How can a small protein grip a surface that offers so few side chains to hold? The site in question, on an ANTAR domain-containing protein from Actinomycetota, is mostly helical and rich in alanine and glycine, with larger nonpolar groups and some charged residues among them. A binder has to cover these shallow patches closely without leaving polar groups buried and unpaired.

The target sequence was MSTNQSHRNDPSWLAELATAIAERGLDEREADVVVLANQLHCEGNRQLVLDIVRDRTQPTIARERAFGVMHGIALAGRTSHRSVAA

The starting design, a 92-residue minibinder, was GIKITLNKIIYATKKNPPALSLKATLTDDGEKSDLYITVVRKKSGGTAIFRYITKKGKSVSLSDLEYKIVLKEIKKALKENREEIEKEIEKQ

Co-folded model of the target and the binder:
């Protein structure tokens, strides 16, 4: 059976995605943005930023700020090996 | 006033282009929030900074002015801690 790799949540992949988007904009990596948003949704995140970042009718600055929040949410989840609150 | 204290490096790469992700604390008149920062160097030149502020599990919204102030304070904290950051990166 093939093994699924969830490298989309790795800090290295998150940094690569951020670099690509900083260089070429959100639309260049739209598929990856959708994958990340879907993963966060599956993990229970219901923040509107996930919808805003994918919505091409939103102003570019709003989408970029939403991406920054979404990226940070994912990054915070990757630090979950820190002690969790009891 | 707003103060940013860098806590730990989450991820860093010295590849071209370099990238750095940090966990920090944002203090605003004694009130603390968690701050996640990612700094990337663009091949075209310059840097981009991504930030996420959360308090008690909730995103903190910023006005346009607050956004600019926080960005300025992030840049200041990175500059003031450059040597420590570089030393920590070399340990990885």
């Amino acid at each position: 059976m093939s093994t699924n790799q969830s490298h989309r949540n790795d800090p290295s992949w998150l940094a690569e995605l951020a670099t690509a988007i900083a260089e070429r904009g959100l639309d260049e990596r739209e598929a990856d943005v959708v994958v990340l948003a879907n993963q966060l949704h599956c993990e229970g995140n219901r923040q509107l930023v996930l919808d805003i970042v994918r919505d091409r009718t939103q102003p570019t600055i709003a989408r970029e700020r939403a991406f920054g929040v979404m990226h940070g949410i994912a990054l915070a989840g990757r630090t979950s090996h820190r002690s969790v609150a009891a | 006033g707003i103060k940013i204290t860098l806590n730990k490096i989450i991820y860093a790469t010295k590849k071209n282009p370099p990238a750095l992700s940090l966990k920090a604390t944002l203090t605003d008149d004694g009130e603390k929030s968690d701050l996640y920062i990612t700094v990337v160097r663009k091949k075209s030149g310059g840097t981009a900074i991504f930030r996420y502020i959360t308090k008690k599990g909730k995103s903190v919204s910023l006005s346009d002015l607050e956004y600019k102030i926080v960005l300025k304070e992030i840049k200041k904290a990175l500059k003031e801690n450059r040597e420590e950051i570089e030393k920590e990166i070399e340990k990885q």

All structures and outcomes here were computed, with prediction rather than experiment settling each comparison.

At the start, the binder laid a face of β-strands against the target's helices. Binder residues Y11, V40 and F50 covered parts of the target's P11 to A22 stretch, while binder residues I10, S21, Y36, T38, F50 and Y52 met the region from F67 to T79. A binder loop hydrogen-bonded to target E23, and the binder's first helix reached target R65. Each trial made replacements in the incumbent, the best design up to that point.

Trial 1 combined R41→Y with Y67→M and scored below the incumbent. Binder R41, in strand 3, had only grazed target T19, and tyrosine found no stable contact. In the first helix, methionine failed to reproduce the packing of Y67 against target R65, and the salt bridge from binder D64 to that arginine also disappeared. Weaker engagement of R65 was a plausible cause, though the replacements were not separated.

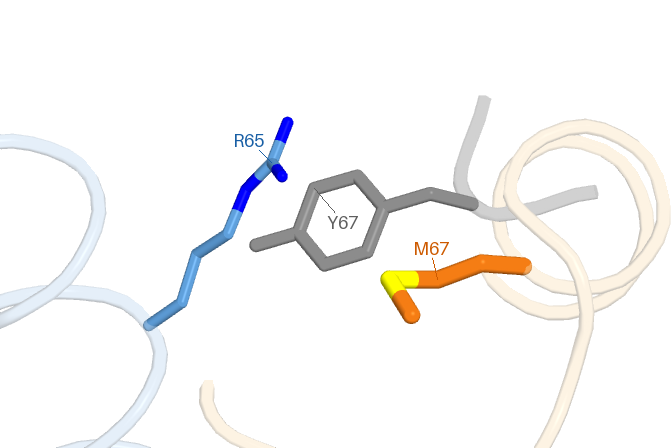
The binder's Y67→M replacement is shown beside target R65, with the old side chain gray, the new one orange and target residues blue. These views use one predicted model apiece and draw its polar contacts as dashes; some don't hold up in repeat predictions, and the text doesn't count them.

Trial 2 paired K43→H with Y52→F, and predicted binding was reduced. Binder loop position 43 kept its hydrogen bond to target E23, which was made through the backbone. In strand 4, phenylalanine covered target V69, G72 and I73 just as tyrosine had. The contacts did not explain the decline.

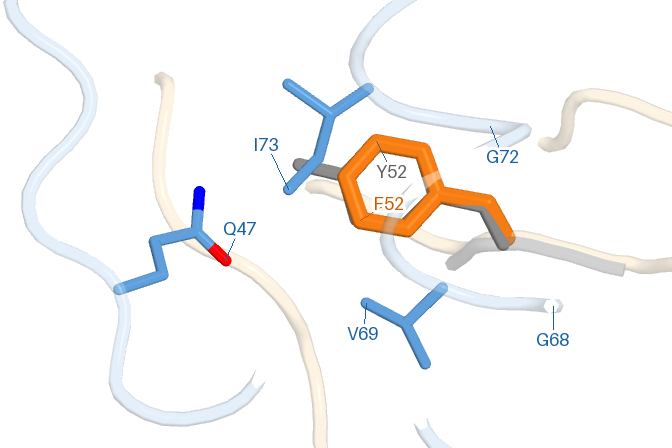
Binder Y52→F is shown with target Q47, G68, V69, G72 and I73.

Trial 3, K43→R with F50→V, was far inferior by the score. Binder F50, in strand 4, had bridged target A18 and A22 on one helix and F67 and G68 on another. The variant could not be placed reliably on the target, so its contacts were unknown. Arginine preserved the charge at position 43, whereas valine removed a broad ring, making F50→V the likelier but unproven culprit.

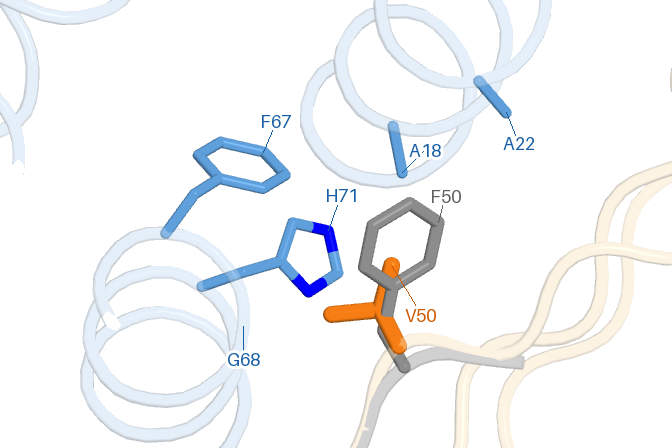
Binder F50→V is shown with target A18, A22, F67, G68 and H71.

In trial 4, Y11→A and Y52→N together underperformed in silico. Binder Y11, in strand 1, had covered target P11, S12 and A15, but alanine reached only P11. Asparagine at binder position 52 retained target V69 and G72 and lost I73. Both replacements gave up aromatic surface, and new contacts elsewhere, including binder P17 against target E23, apparently did not compensate.

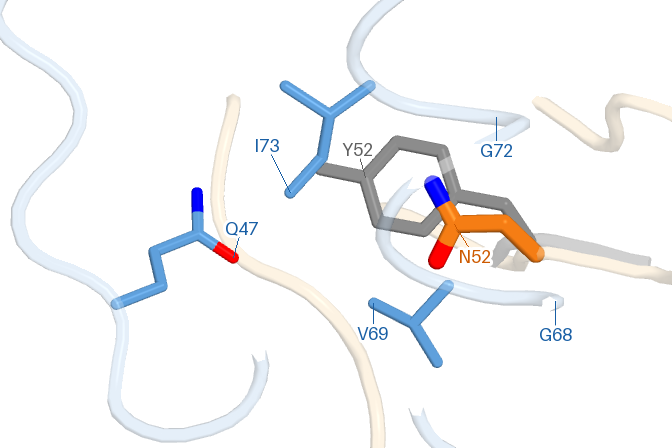
Binder Y52→N is shown with target Q47, G68, V69, G72 and I73.

Trial 5 introduced A48→S and F50→E, and the variant was expected to be a much weaker binder. No dependable model of the complex emerged. Binder A48, in strand 4, had merely brushed target A22, while F50 had occupied the nonpolar patch around target A18 and F67. Burying a carboxylate there would be costly, and, as in trial 3, the ring was gone. Again, however, a second replacement shared the suspicion.

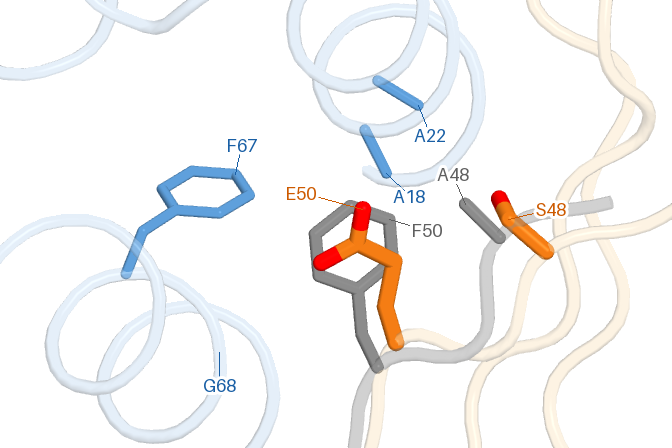
Binder F50→E and A48→S, with the variant laid onto the earlier design's pose, are shown with target A18, A22, F67 and G68.

Trial 6 brought K8→F and I10→N into strand 1 and scored far below the incumbent. Binder K8 had made no lasting contact, whereas I10 had rested on target L75 and T79. The variant's position on the target was uncertain. An amide is a poor partner for leucine, but exchanging lysine for phenylalanine might also have disturbed the strand.

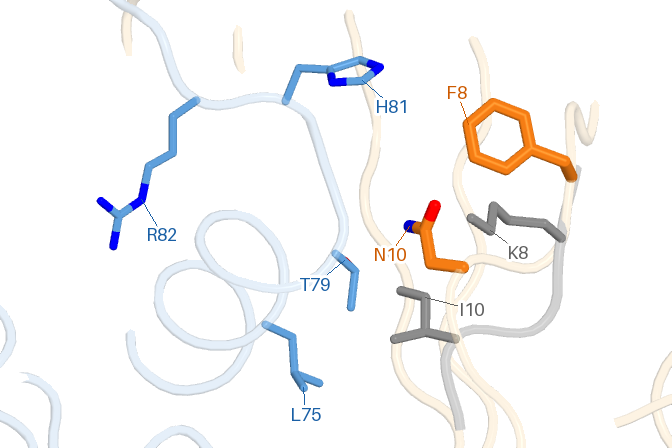
Binder I10→N and K8→F are shown with target L75, T79, H81 and R82.

Trial 7 joined Y11→F to R51→T and outperformed the incumbent in silico. Phenylalanine still covered target P11, S12 and A15, so the hydroxyl was unnecessary for that packing. Threonine in strand 4, like the arginine before it, only skimmed target G68 and V69. The gains lay elsewhere: binder V40 reached target A22, binder Y52 reached target A76, and binder L62 formed a backbone hydrogen bond with target R65, although binder S44 lost its backbone bond to target E23. The interface may have settled more closely, but neither replacement could be credited alone. Both were carried forward in the new incumbent.

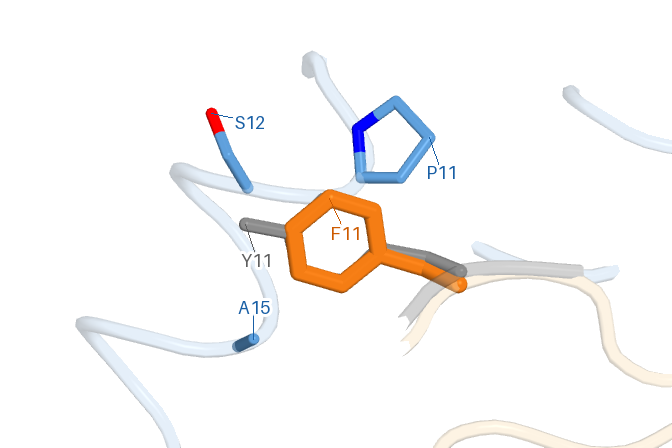
Binder Y11→F is shown with target P11, S12 and A15.

Trial 8 tested K23→A alone, and predicted binding was sharply reduced. Neither lysine nor alanine at this strand 2 position touched the target consistently. Nevertheless, binder Y36, V40 and Y52 lost their respective contacts with target L75, A22 and A76. The effect was presumably indirect, perhaps through the shape of the binder's sheet.

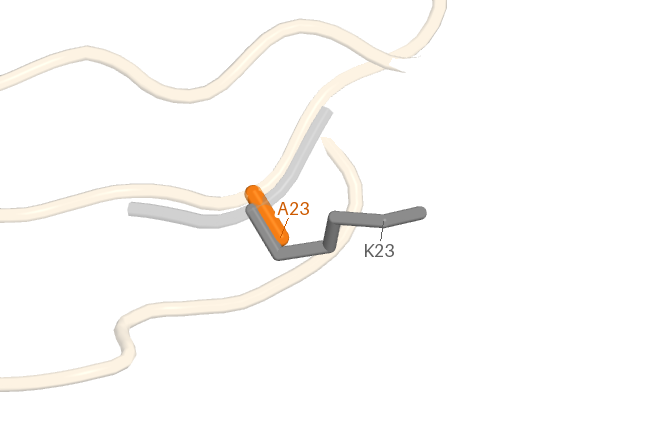
Binder K23→A is shown, with no target residue close enough to be drawn.

Trial 9, Y36→H, underperformed by a wide margin in silico. The strand 3 tyrosine had lain against target L75 and A76, and histidine kept only A76. Binder S21 also lost target L75, and binder Y52 lost target A76. The smaller, more polar ring probably covered this nonpolar stretch too poorly to support the neighbouring contacts.

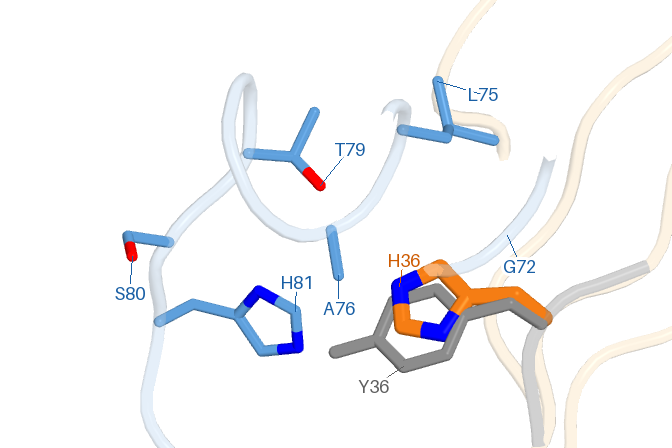
Binder Y36→H is shown with target G72, L75, A76, T79, S80 and H81.

With D64→I in trial 10, the design scored well below the incumbent. Aspartate in the binder's first helix had formed a salt bridge with target R65, which isoleucine scarcely touched. Since no other contact changed, the loss of charge pairing was the most direct explanation.

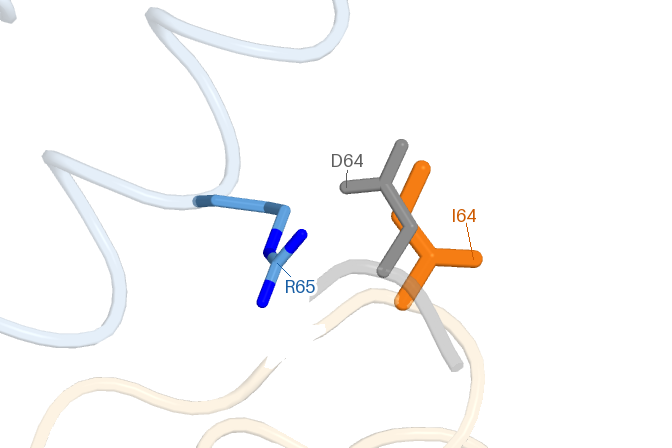
Binder D64→I is shown with target R65.

Trial 11 made K42→M and was inferior by the score. Methionine in strand 3 preserved the lysine's packing against target A22 and E23, though binder V40 slipped off target A22. Lysine offers a positive charge as well as a hydrocarbon stem, and that charge may have suited the nearby glutamate even without a salt bridge.

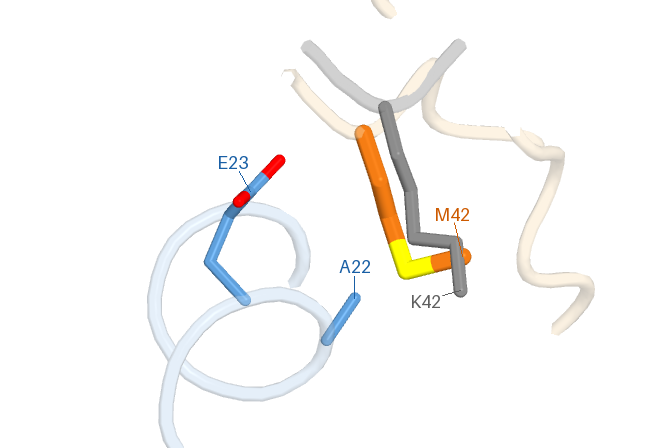
Binder K42→M is shown with target A22 and E23.

Trial 12, Y67→V, gave a design expected to bind much more weakly. Tyrosine had packed against target R65, but valine hardly reached it, and binder V40 again lost target A22. A flat ring can lie along an arginine in a way that neither valine nor the methionine of trial 1 readily imitates. Binder S44 regained its backbone bond to target E23, as it had in trial 8, without rescuing either variant.

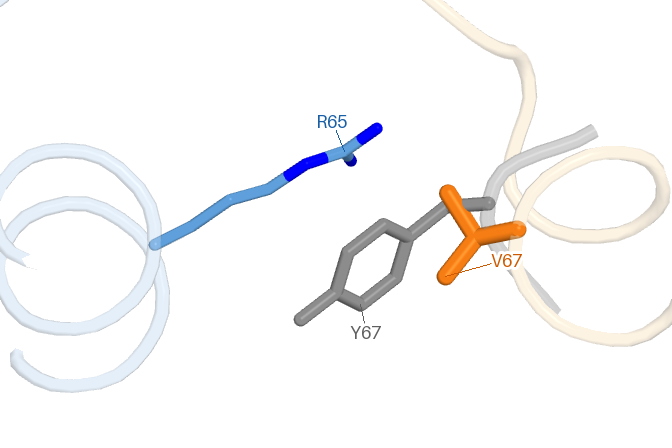
Binder Y67→V is shown with target R65.

In trial 13, K42→Y greatly reduced predicted binding. Where lysine had fitted against target A22 and E23, tyrosine left the complex without a trustworthy arrangement. Like methionine, it removed the positive charge, and its rigid bulk may have added crowding.

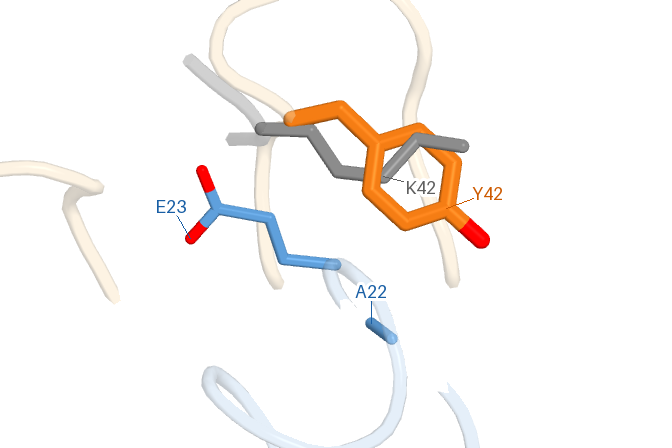
Binder K42→Y is shown with target A22 and E23.

Trial 14 combined Y36→H with Y67→L and was markedly inferior by the score. The original tyrosines had engaged target L75 and A76 from strand 3 and target R65 from the first helix, and the variant had no reliable placement. Because Y36→H had been so costly alone, this result said little about leucine at position 67.

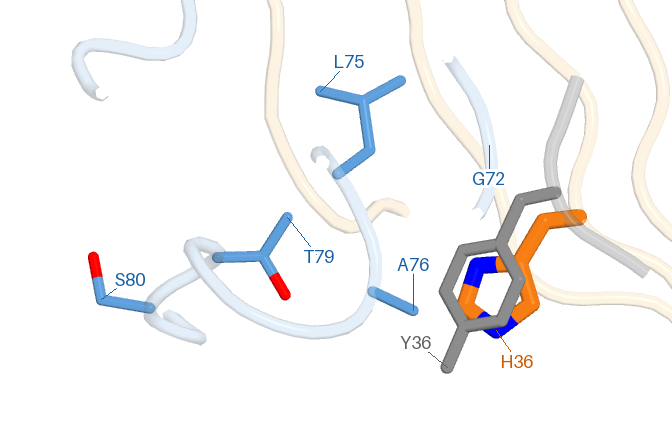
Binder Y36→H is shown with target G72, L75, A76, T79 and S80.

Trial 15, L62→Q, left predicted binding essentially unchanged. This binder loop position held target R65 through a backbone hydrogen bond, which glutamine could supply equally well. Binder V40 and Y52 lost target A22 and A76, respectively, at no evident cost, a warning against leaning on those contacts to explain other trials. The incumbent kept its leucine.

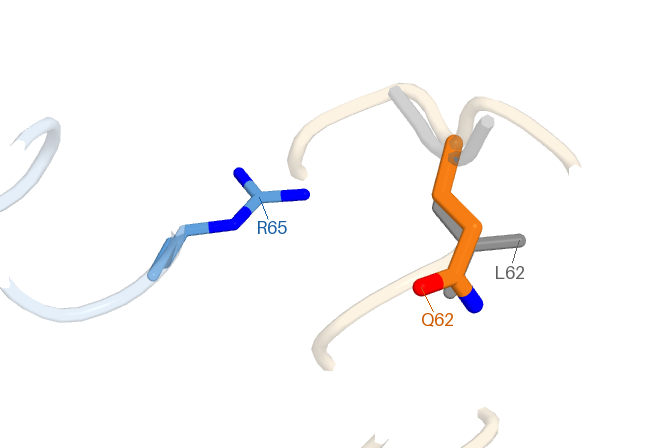
Binder L62→Q is shown with target R65.

Trial 16 made I10→L and scored about level with the incumbent. Leucine packed against target L75 and T79 as isoleucine had, although binder Y52 lost target A76. Similar size and nonpolar character seemed sufficient at this strand 1 position. The replacement was not carried forward.

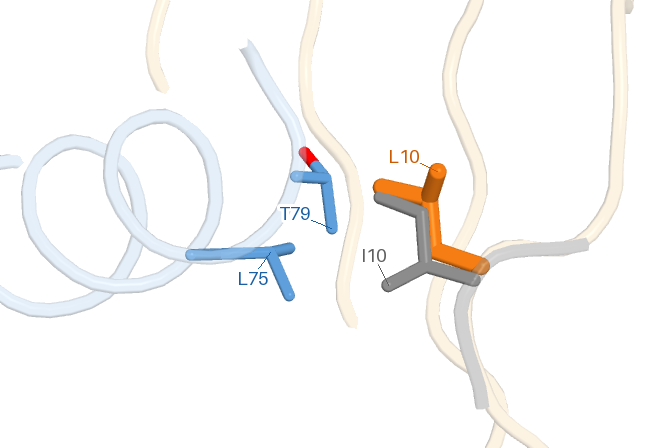
Binder I10→L is shown with target L75 and T79.

Trial 17, T54→E, was superior by the score. Threonine in strand 4 had made no persistent contact, but the longer, negatively charged glutamate formed a salt bridge with R78 in a target loop. That pairing apparently outweighed the loss of packing between binder I10 and target L75 and between binder Y52 and target A76. The variant became the incumbent.

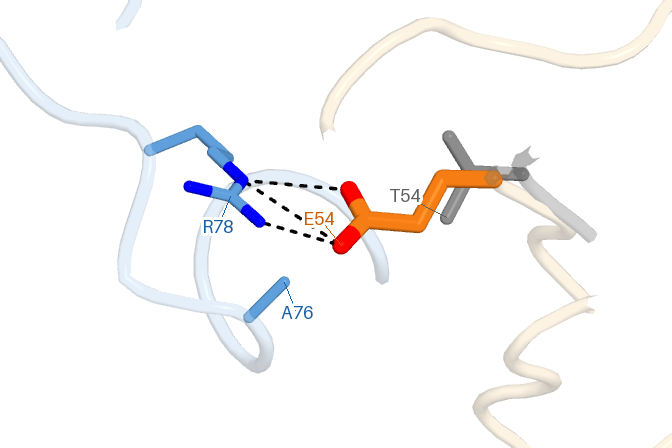
Binder T54→E is shown with target A76 and R78.

Trial 18 placed Y36→L and V40→L in strand 3, and the design scored far below the incumbent. The binder shifted on the target. Its position 36 moved from target L75 and A76 to G72 and L75, while its position 40 moved from target A18, T19 and A22 to A15 and A18. Binder F11 lost target A15, and binder S21 lost target L75. Shrinking one side chain while enlarging the other probably altered the fit of the sheet, though their separate effects were unknown.

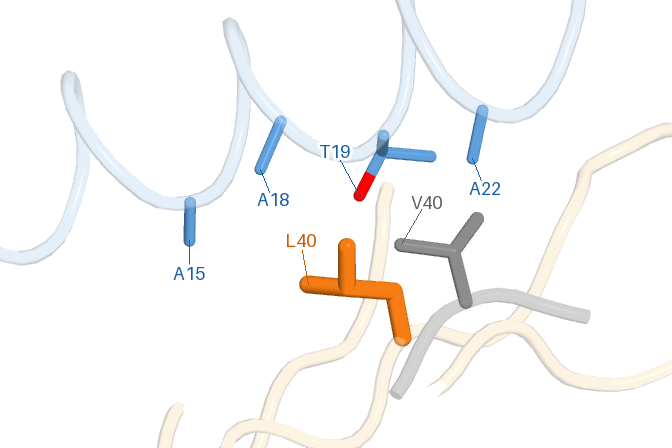
Binder V40→L is shown with target A15, A18, T19 and A22.

The best design overall came from trial 17 and carried Y11→F, R51→T and T54→E. It scored far above the starting design, and its interface was predicted with confidence.

Its sequence was GIKITLNKIIFATKKNPPALSLKATLTDDGEKSDLYITVVRKKSGGTAIFTYIEKKGKSVSLSDLEYKIVLKEIKKALKENREEIEKEIEKQ

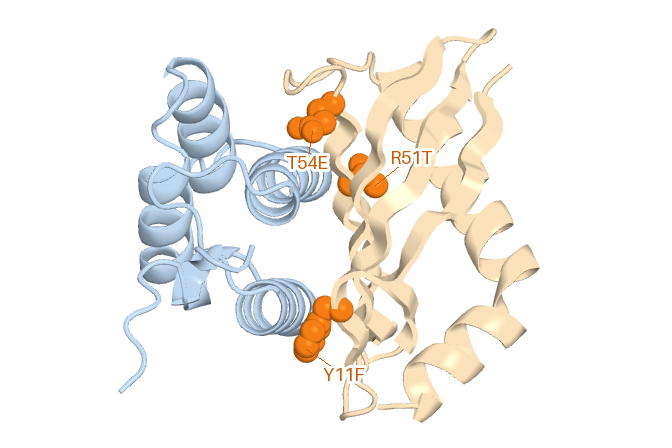
The whole final complex is shown with the target pale blue, the binder pale orange and the side chains that differ from the start as orange spheres.

For this target, the predictions favor broad aromatic side chains over the shallow helical surface. The clearest case is binder Y36 against target L75 and A76. Paired replacements also point, less firmly, to binder F50 between target A18 and F67, Y52 over target V69 to I73, and a ring at binder position 11 over target P11 to A15. Around that core, the predictions favor complementary charges: binder D64 for target R65, supported by the ring of Y67, binder E54 for target R78, and binder K42 near target E23.

Binder position 10 accepted either isoleucine or leucine, and position 62, which bonded through its backbone, tolerated glutamine. The changes to avoid, by these predictions, are shrinking the rings or making them more polar, neutralizing D64 or K42, and reshaping positions 36 and 40 together. Binder K23 is also best kept, even though it made no lasting contact with the target.